The site on this universal stress protein from Burkholderiales poses a mixed chemical problem. It offers a strand with backbone groups available for hydrogen bonding and some nonpolar surface, but the surrounding helices are rich in acidic residues. A binder has to cover the nonpolar parts without leaving polar groups cut off from both water and a partner.

Target sequence: MYKRILVPTDGSEITQRAVATAVTLAKQFGAEVFTLSVKDPYPYSAMSEMQPTLPQEFLDAQERVAAKNVSAVKDACAAQGVACTGHTVESVSVWEAIVDYAKQHQVDLIVMASHGRRGVQALLLGSETNRVLTHSTVPVLVVR

Starting design, a 64-residue minibinder: SEEIARAAIRRLVKDVEKIILVEKEDENTFVFVVKTKSGKTLKYRVTISENGKHKYWELLSEEN

The predicted pose of the binder on its target:
Amino acid sequence: MYKRILVPTDGSEITQRAVATAVTLAKQFGAEVFTLSVKDPYPYSAMSEMQPTLPQEFLDAQERVAAKNVSAVKDACAAQGVACTGHTVESVSVWEAIVDYAKQHQVDLIVMASHGRRGVQALLLGSETNRVLTHSTVPVLVVR
Amino acid sequence: SEEIARAAIRRLVKDVEKIILVEKEDENTFVFVVKTKSGKTLKYRVTISENGKHKYWELLSEEN
Repeated sequence: MYKRILVPTDGSEITQRAVATAVTLAKQFGAEVFTLSVKDPYPYSAMSEMQPTLPQEFLDAQERVAAKNVSAVKDACAAQGVACTGHTVESVSVWEAIVDYAKQHQVDLIVMASHGRRGVQALLLGSETNRVLTHSTVPVLVVR
Repeated sequence: SEEIARAAIRRLVKDVEKIILVEKEDENTFVFVVKTKSGKTLKYRVTISENGKHKYWELLSEEN
């Protein structure tokens, strides 16, 4: 039980706690870790008014953040001898991408932060975490 | 499709000079070699979900 653990990450401090938890559990269970770096959507309203093509500064920032986030999780896994597979996702629906990814990779546990980068200082669950809890067919461990 | 995956690479990578399909692993999974104007060579696996809503990618290698 718990052999394939998914931990989504956006690089925030709270998701780093979720990553640490997932790696610890994976070490304890002899499980492998899957991480999914979630890309912030581009603000399309600004695009339609100003430029039809994506701004290079936005593309540069997204590339660096995505690579950094995946590398951080892989490094944490490697430090504990835990196998880790990492992907980045672009999606119109982040919670759905997480649930579908879990199904595709036969994940048996999702470890998530209570909120992401945008949910600063909230005591309530972030909208993405709440949606994953509602729609997941596998256990979800929420890290506060 | 391959065209959708190429578009995802162009959104992901700065200053793309060339995108070369090196393998189609299945109907929704494509491996590209991407060459940038700065001289980087990157290799990506891009997977498009069956419903088309999500695009996943994995950096396989990077050479300067």

All structures and binding effects described here are computed predictions, and none is measured.

In the starting model, the binder's fourth strand pairs with the target strand through backbone hydrogen bonds, from binder K55 to target E90 and from binder W57 to target T88. The first helix and nearby loops also reach the target. Each variant is made from the running best, initially the starting design, and compared with it.

## Variant 1: Y44F and H54Y

Y44F with H54Y is predicted to be strongly deleterious. Binder H54, in the loop before the fourth strand, hydrogen bonds to target S91 and D100 and rests against E96 and A97. Binder Y44, on the third strand, only grazes target E63. Tyrosine may be too long to reproduce the imidazole's bonds, but the variant has no reliable placement in which to check this. Neither mutation is kept.

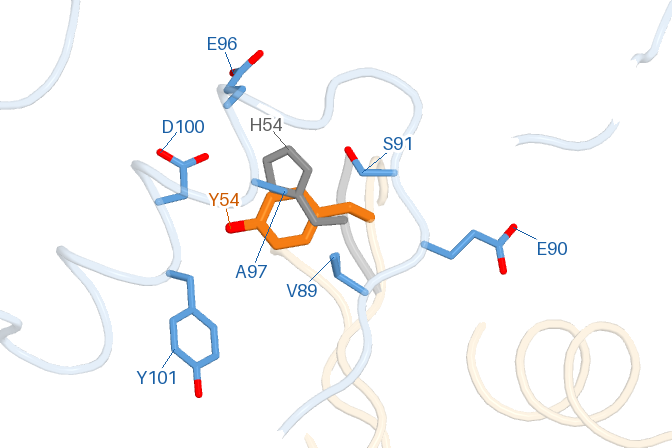
H54Y overlaid on the earlier design's pose, with the old side chain gray, the new one orange and target residues, including S91, E96 and D100, blue. These views use one predicted model apiece and draw its polar contacts as dashes; a bond that most other predictions lack is treated as absent in the text.

## Variant 2: K53Y and E58A

The prediction for K53Y plus E58A is also strongly deleterious. Binder loop residue K53 forms a salt bridge with target E96, which an uncharged tyrosine cannot preserve. Binder E58, on the fourth strand, makes only glancing contact with target G86 and H87. The lost charge pair is a plausible cause, although the new binding mode is uncertain. The starting design stays.

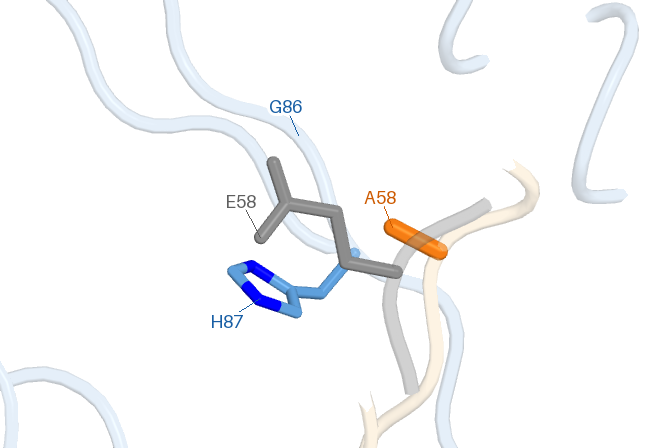
E58A beside target G86 and H87.

## Variant 3: L42Y and H54T

Together, L42Y and H54T are predicted to be highly deleterious, and both are dropped. Binder L42, on the third strand, has no consistent contact with the target. Threonine at binder position 54 can still hydrogen bond, but may be too short to span target S91 and D100 as histidine does. No dependable complex emerges to confirm it.

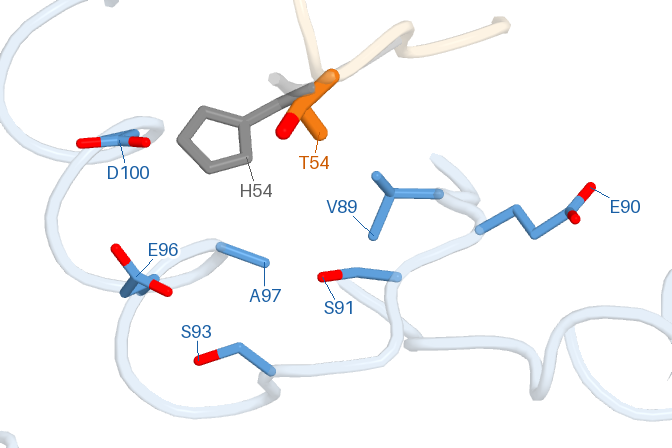
H54T among target residues including S91, E96, A97 and D100.

## Variant 4: R11K and L42V

R11K with L42V is predicted to be deleterious, so the running best stands. On the binder's first helix, lysine keeps the salt bridge that R11 makes to target E90 but loses its packing against target L54. Binder V42, like the leucine, makes no lasting contact.

Elsewhere, the backbone bond from binder K55 to target E90 disappears, as does some packing against target D60 and S91, while new contacts form with target Q104 and V89. Arginine's broad guanidinium group may supply more than charge, though L42V could share the blame.

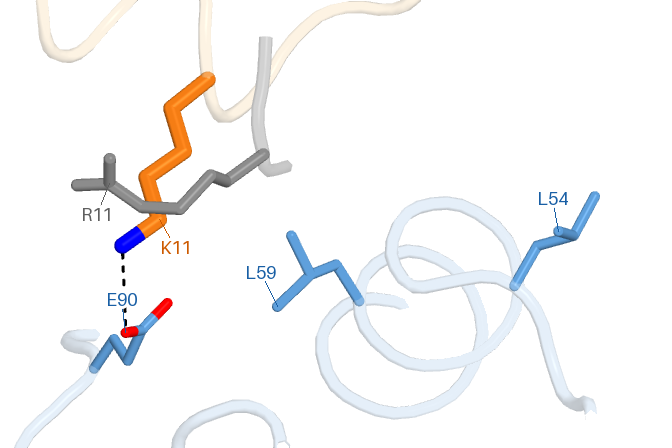
R11K with target L54, L59 and E90.

## Variant 5: K14Y and E58Y

A deleterious effect is predicted for K14Y and E58Y, and neither carries forward. Binder K14, in the loop after the first helix, lies against target Q56 and D60, while binder E58 is at the fringe of the interface. Tyrosine adds bulk at both positions and removes a positive charge near D60. Where the rings would settle is unclear, so the cause remains open.

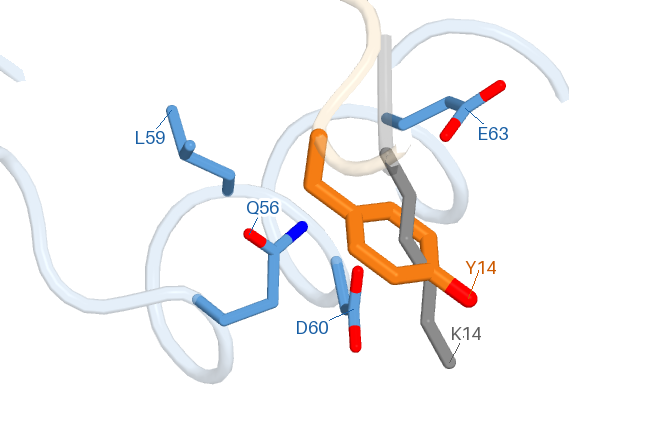
K14Y superimposed on the earlier design's pose, near target Q56, L59, D60 and E63.

## Variant 6: N51H and Y56V

Combining N51H with Y56V is predicted to be strongly deleterious. Binder Y56, on the fourth strand, sits against target L36, V89 and Y101 and hydrogen bonds to the backbone of A97. Binder loop residue N51 merely brushes target E96 and D100. Valine probably fills too little of the ring's nonpolar site, although the variant cannot be placed with confidence. It is set aside.

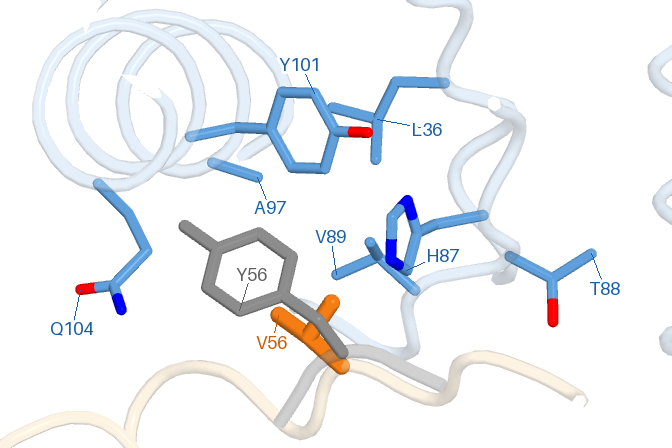
Y56V with target residues including L36, V89, A97 and Y101.

## Variant 7: K53E and Y56M

K53E and Y56M are jointly predicted to be severely deleterious, leaving the running best unchanged. The first turns the binder's salt-bridge partner for target E96 into a like charge. The second offers target L36, V89 and Y101 a flexible chain in place of a flat ring. Repulsion, poorer packing or both could explain why no convincing complex forms in the model.

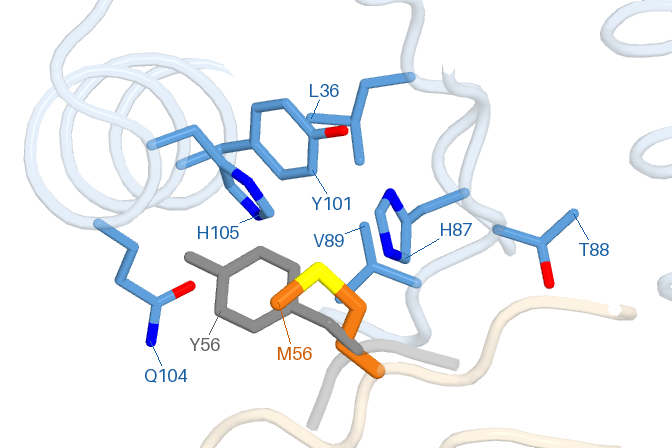
Y56M near target L36, H87, V89 and Y101.

## Variant 8: Y44R and Y56M

Paired with Y44R, Y56M again gives a variant predicted to be strongly deleterious. Arginine at binder position 44 might in principle pair with target E63, but the binder's position is too uncertain to show this. Methionine at 56 now appears in two poor variants, which suggests that losing the ring is costly without isolating that effect. Both mutations are discarded.

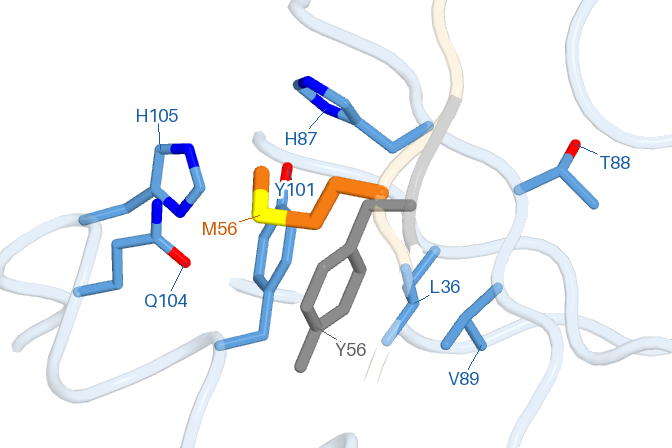
Y56M laid over the earlier design's pose, with target residues including L36, V89, Y101 and H105.

## Variant 9: L12S and H54I

The L12S and H54I variant is predicted to be highly deleterious and is not retained. Binder L12, on the first helix, has only marginal contact with target K39 and E63, though serine there could weaken the helix. Isoleucine at binder position 54 has no side-chain group to hydrogen bond with target S91 or D100. Without a trustworthy pose, either explanation is tentative.

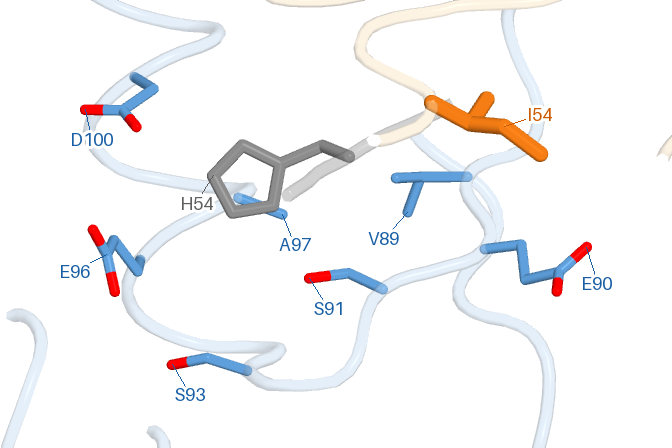
H54I mapped onto the earlier design's pose, near target S91, E96, A97 and D100.

## Variant 10: N51Y and H54R

For N51Y with H54R, the predicted effect is strongly deleterious. Both binder loop positions lie near target E96 and D100, so a positive charge looks complementary, yet the variant finds no well-defined placement. Histidine's compact shape and bonding geometry may matter more than charge, or the two larger side chains may crowd the loop. The running best is unchanged.

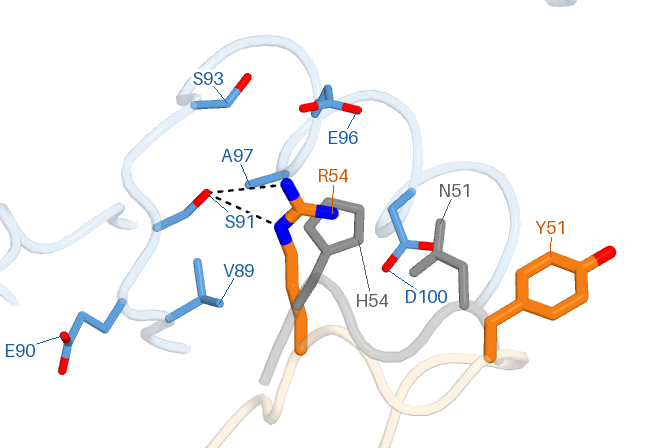
H54R and N51Y with target residues including S91, E96 and D100.

## Variant 11: K55Q and Y56W

K55Q plus Y56W is predicted to be deleterious and is left behind. Binder K55 bonds to target E90 through its backbone, which glutamine could also do, although a positive charge near that acid is removed. Tryptophan keeps binder position 56 aromatic but may fit awkwardly against target V89 and Y101. The modelled arrangement is too uncertain to separate these possibilities.

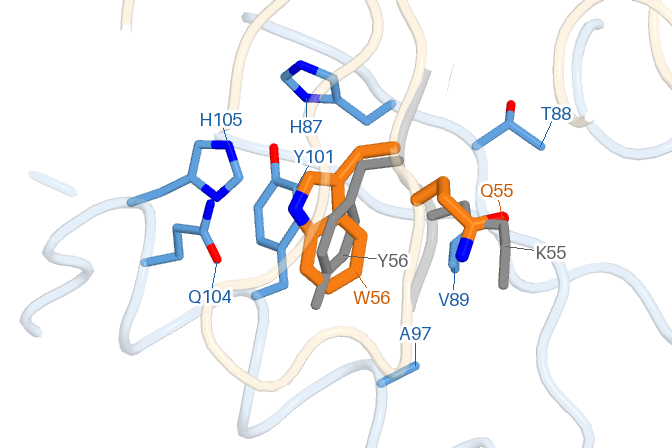
Y56W and K55Q near target H87, T88, V89 and Y101.

## Variant 12: L42F and K55Y

Introducing L42F and K55Y is likewise predicted to be deleterious, and the starting design remains the running best. The contacts offer little explanation: binder L42 has no regular target partner, and binder K55 bonds to target E90 through the main chain. The variant's own contacts cannot be assigned reliably.

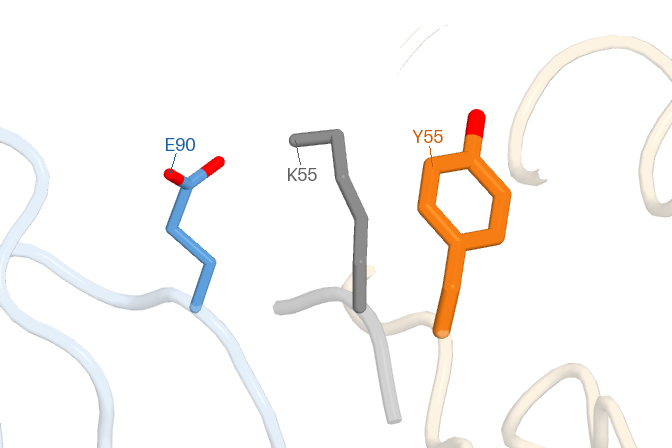
K55Y beside target E90.

## Variant 13: R11V and E58M

R11V with E58M is predicted to be severely deleterious. Valine at binder position 11 lacks the charge to pair with target E90 and probably the reach to meet target L54. Binder E58 has only faint contacts to lose, making R11V the likelier cause, though the new interface is unresolved. Neither is kept.

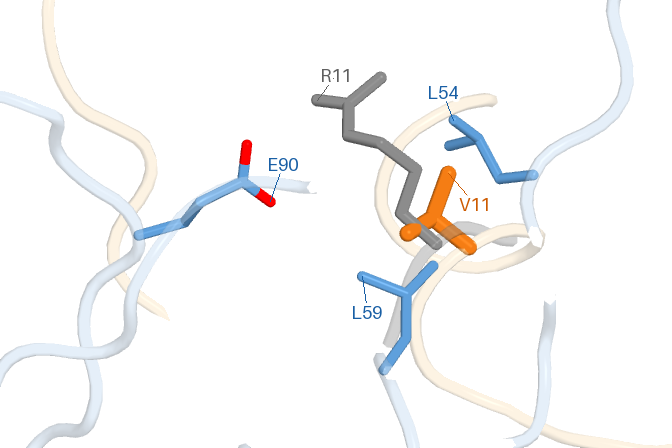
R11V with target L54, L59 and E90.

## Variant 14: R11A and V13P

A strongly deleterious result is predicted for R11A and V13P, so both are dropped. Alanine again removes the binder's salt bridge to target E90. Binder loop residue V13 hardly meets target E63, but proline there restricts the backbone and could redirect the loop. The model settles on no clear binding mode.

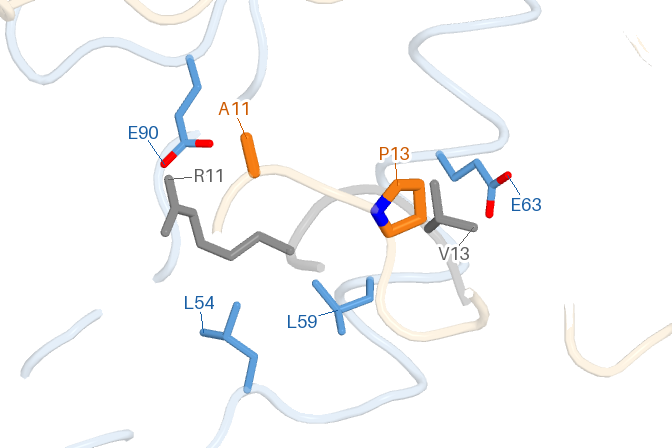
R11A and V13P overlaid on the earlier design's pose, with target L54, L59, E63 and E90.

## Variant 15: I48V and W57A

I48V with W57A is predicted to be strongly beneficial, and both mutations enter the running best. Binder W57 lies against target K39, T88, V89 and E90. Alanine gives up that packing but keeps the backbone hydrogen bond to T88. Binder position 48, on the third strand, has no persistent target contact before or after.

Meanwhile, binder R11 gains packing against target L59 and E90, and binder K55 against E90. Removing the indole may let these neighbours settle more closely, although an effect of I48V within the binder cannot be excluded.

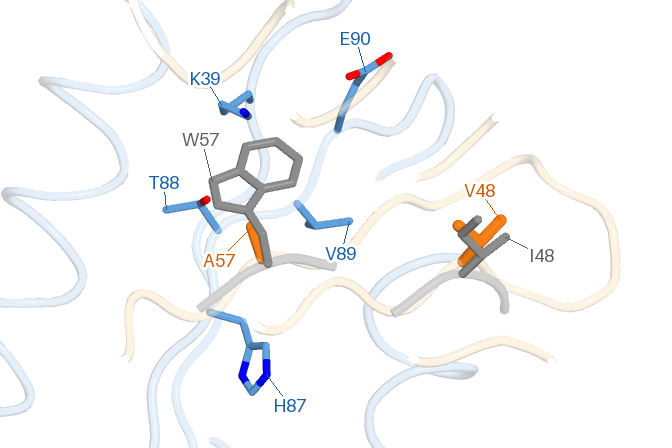
W57A and I48V, shown with target K39, H87, T88, V89 and E90.

## Variant 16: K14L and A57Y

K14L and A57Y together are predicted to be neutral, so the running best keeps K14 and A57. Binder L14 extends the contact with target D60 to Q56 and E57. Binder Y57 retains the backbone bond to target T88 and adds packing and a hydrogen bond with E90.

Further hydrogen bonds form to target Q56 and E63, but binder R11 loses its packing against target L59 and E90. Gains and losses may cancel, and a ring at 57 appears tolerable in this combination.

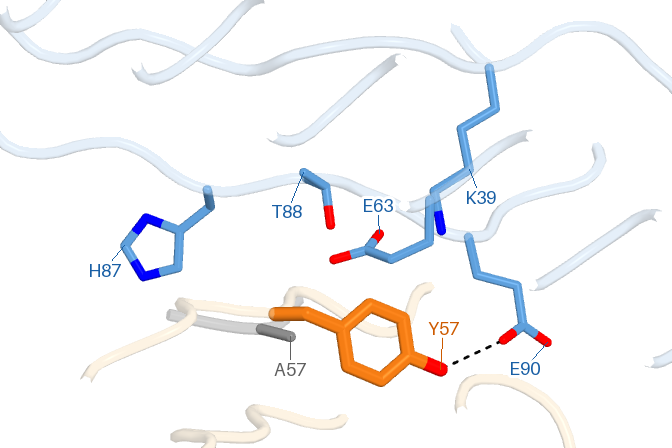
A57Y among target K39, E63, H87, T88 and E90.

## Variant 17: H54K and A57L

The pair H54K and A57L is predicted to be strongly deleterious and is not adopted. In the running best, binder H54 hydrogen bonds to target S91 and nestles against E96, A97 and D100. Flexible lysine probably cannot reproduce that fit, whereas leucine at binder position 57 could still make the backbone bond to target T88. Suspicion therefore falls on H54K, though there is no reliable pose to inspect.

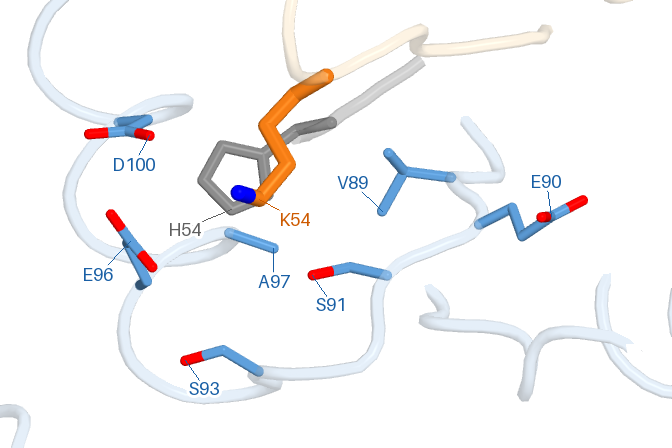
H54K near target S91, E96, A97 and D100.

## Variant 18: L12F and Y56F

L12F with Y56F is predicted to be beneficial, and this variant becomes the running best. Binder F12 keeps leucine's contact with target E63 and also reaches L59. Binder F56 loses the hydrogen bond and packing with target A97, but stays against L36, H87, V89 and Y101 and adds D100, Q104 and H105. The ring thus seems to matter more than its hydroxyl.

Binder R10 and V13 gain backbone hydrogen bonds to target Q56, and binder Y44 bonds to target E63. In exchange, binder K55 loses its backbone bond and packing with target E90, and binder H54 its packing with target S91. Broader nonpolar contact may explain the gain, but neither mutation can take sole credit.

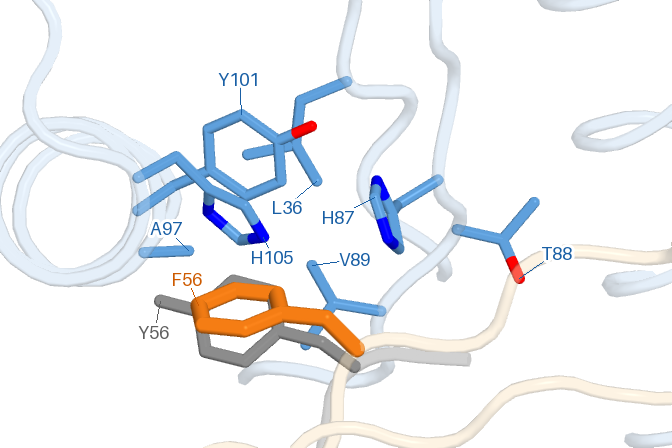
Y56F with target residues including L36, H87, V89, A97 and Y101.

## What the predictions favor

The best design overall carries L12F, I48V, Y56F and W57A. It has a confidently modelled interface and is predicted to be far better than the start.

Final sequence: SEEIARAAIRRFVKDVEKIILVEKEDENTFVFVVKTKSGKTLKYRVTVSENGKHKFAELLSEEN

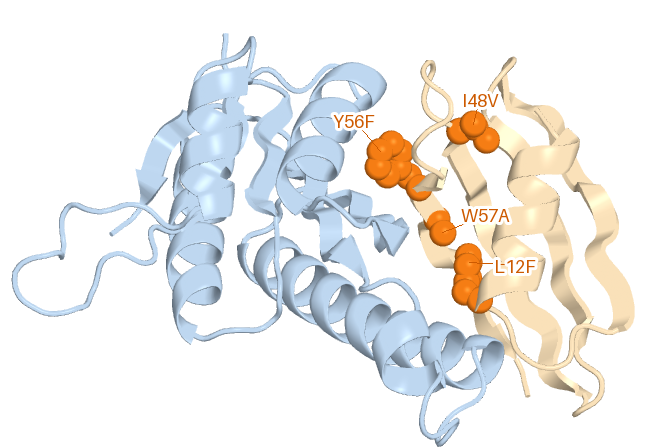
The whole final complex, with the target pale blue, the binder pale orange and side chains that differ from the start as orange spheres.

The predictions favor an interface built around binder positions 54 and 56, although the paired mutations make each preference an inference. Position 54 suits histidine, compact and able to hydrogen bond with target S91 and D100. Variants with tyrosine, threonine, isoleucine, arginine or lysine there all fare much worse. Position 56 suits a single aromatic ring against target L36, V89 and Y101, with phenylalanine in the best design. Valine, methionine and tryptophan appear only in poorer variants.

Around this center, the models favor positive partners for the target's acids, with binder R11 at target E90 and binder K53 at target E96. Shortening the arginine, or removing or reversing these charges, is disfavored. Phenylalanine fits at binder position 12, against target L59 and E63. At binder position 57, the constant feature of the well-defined complexes is the backbone bond to target T88. Alanine suffices there, and the extra contacts of a large ring bring no evident gain in predicted binding.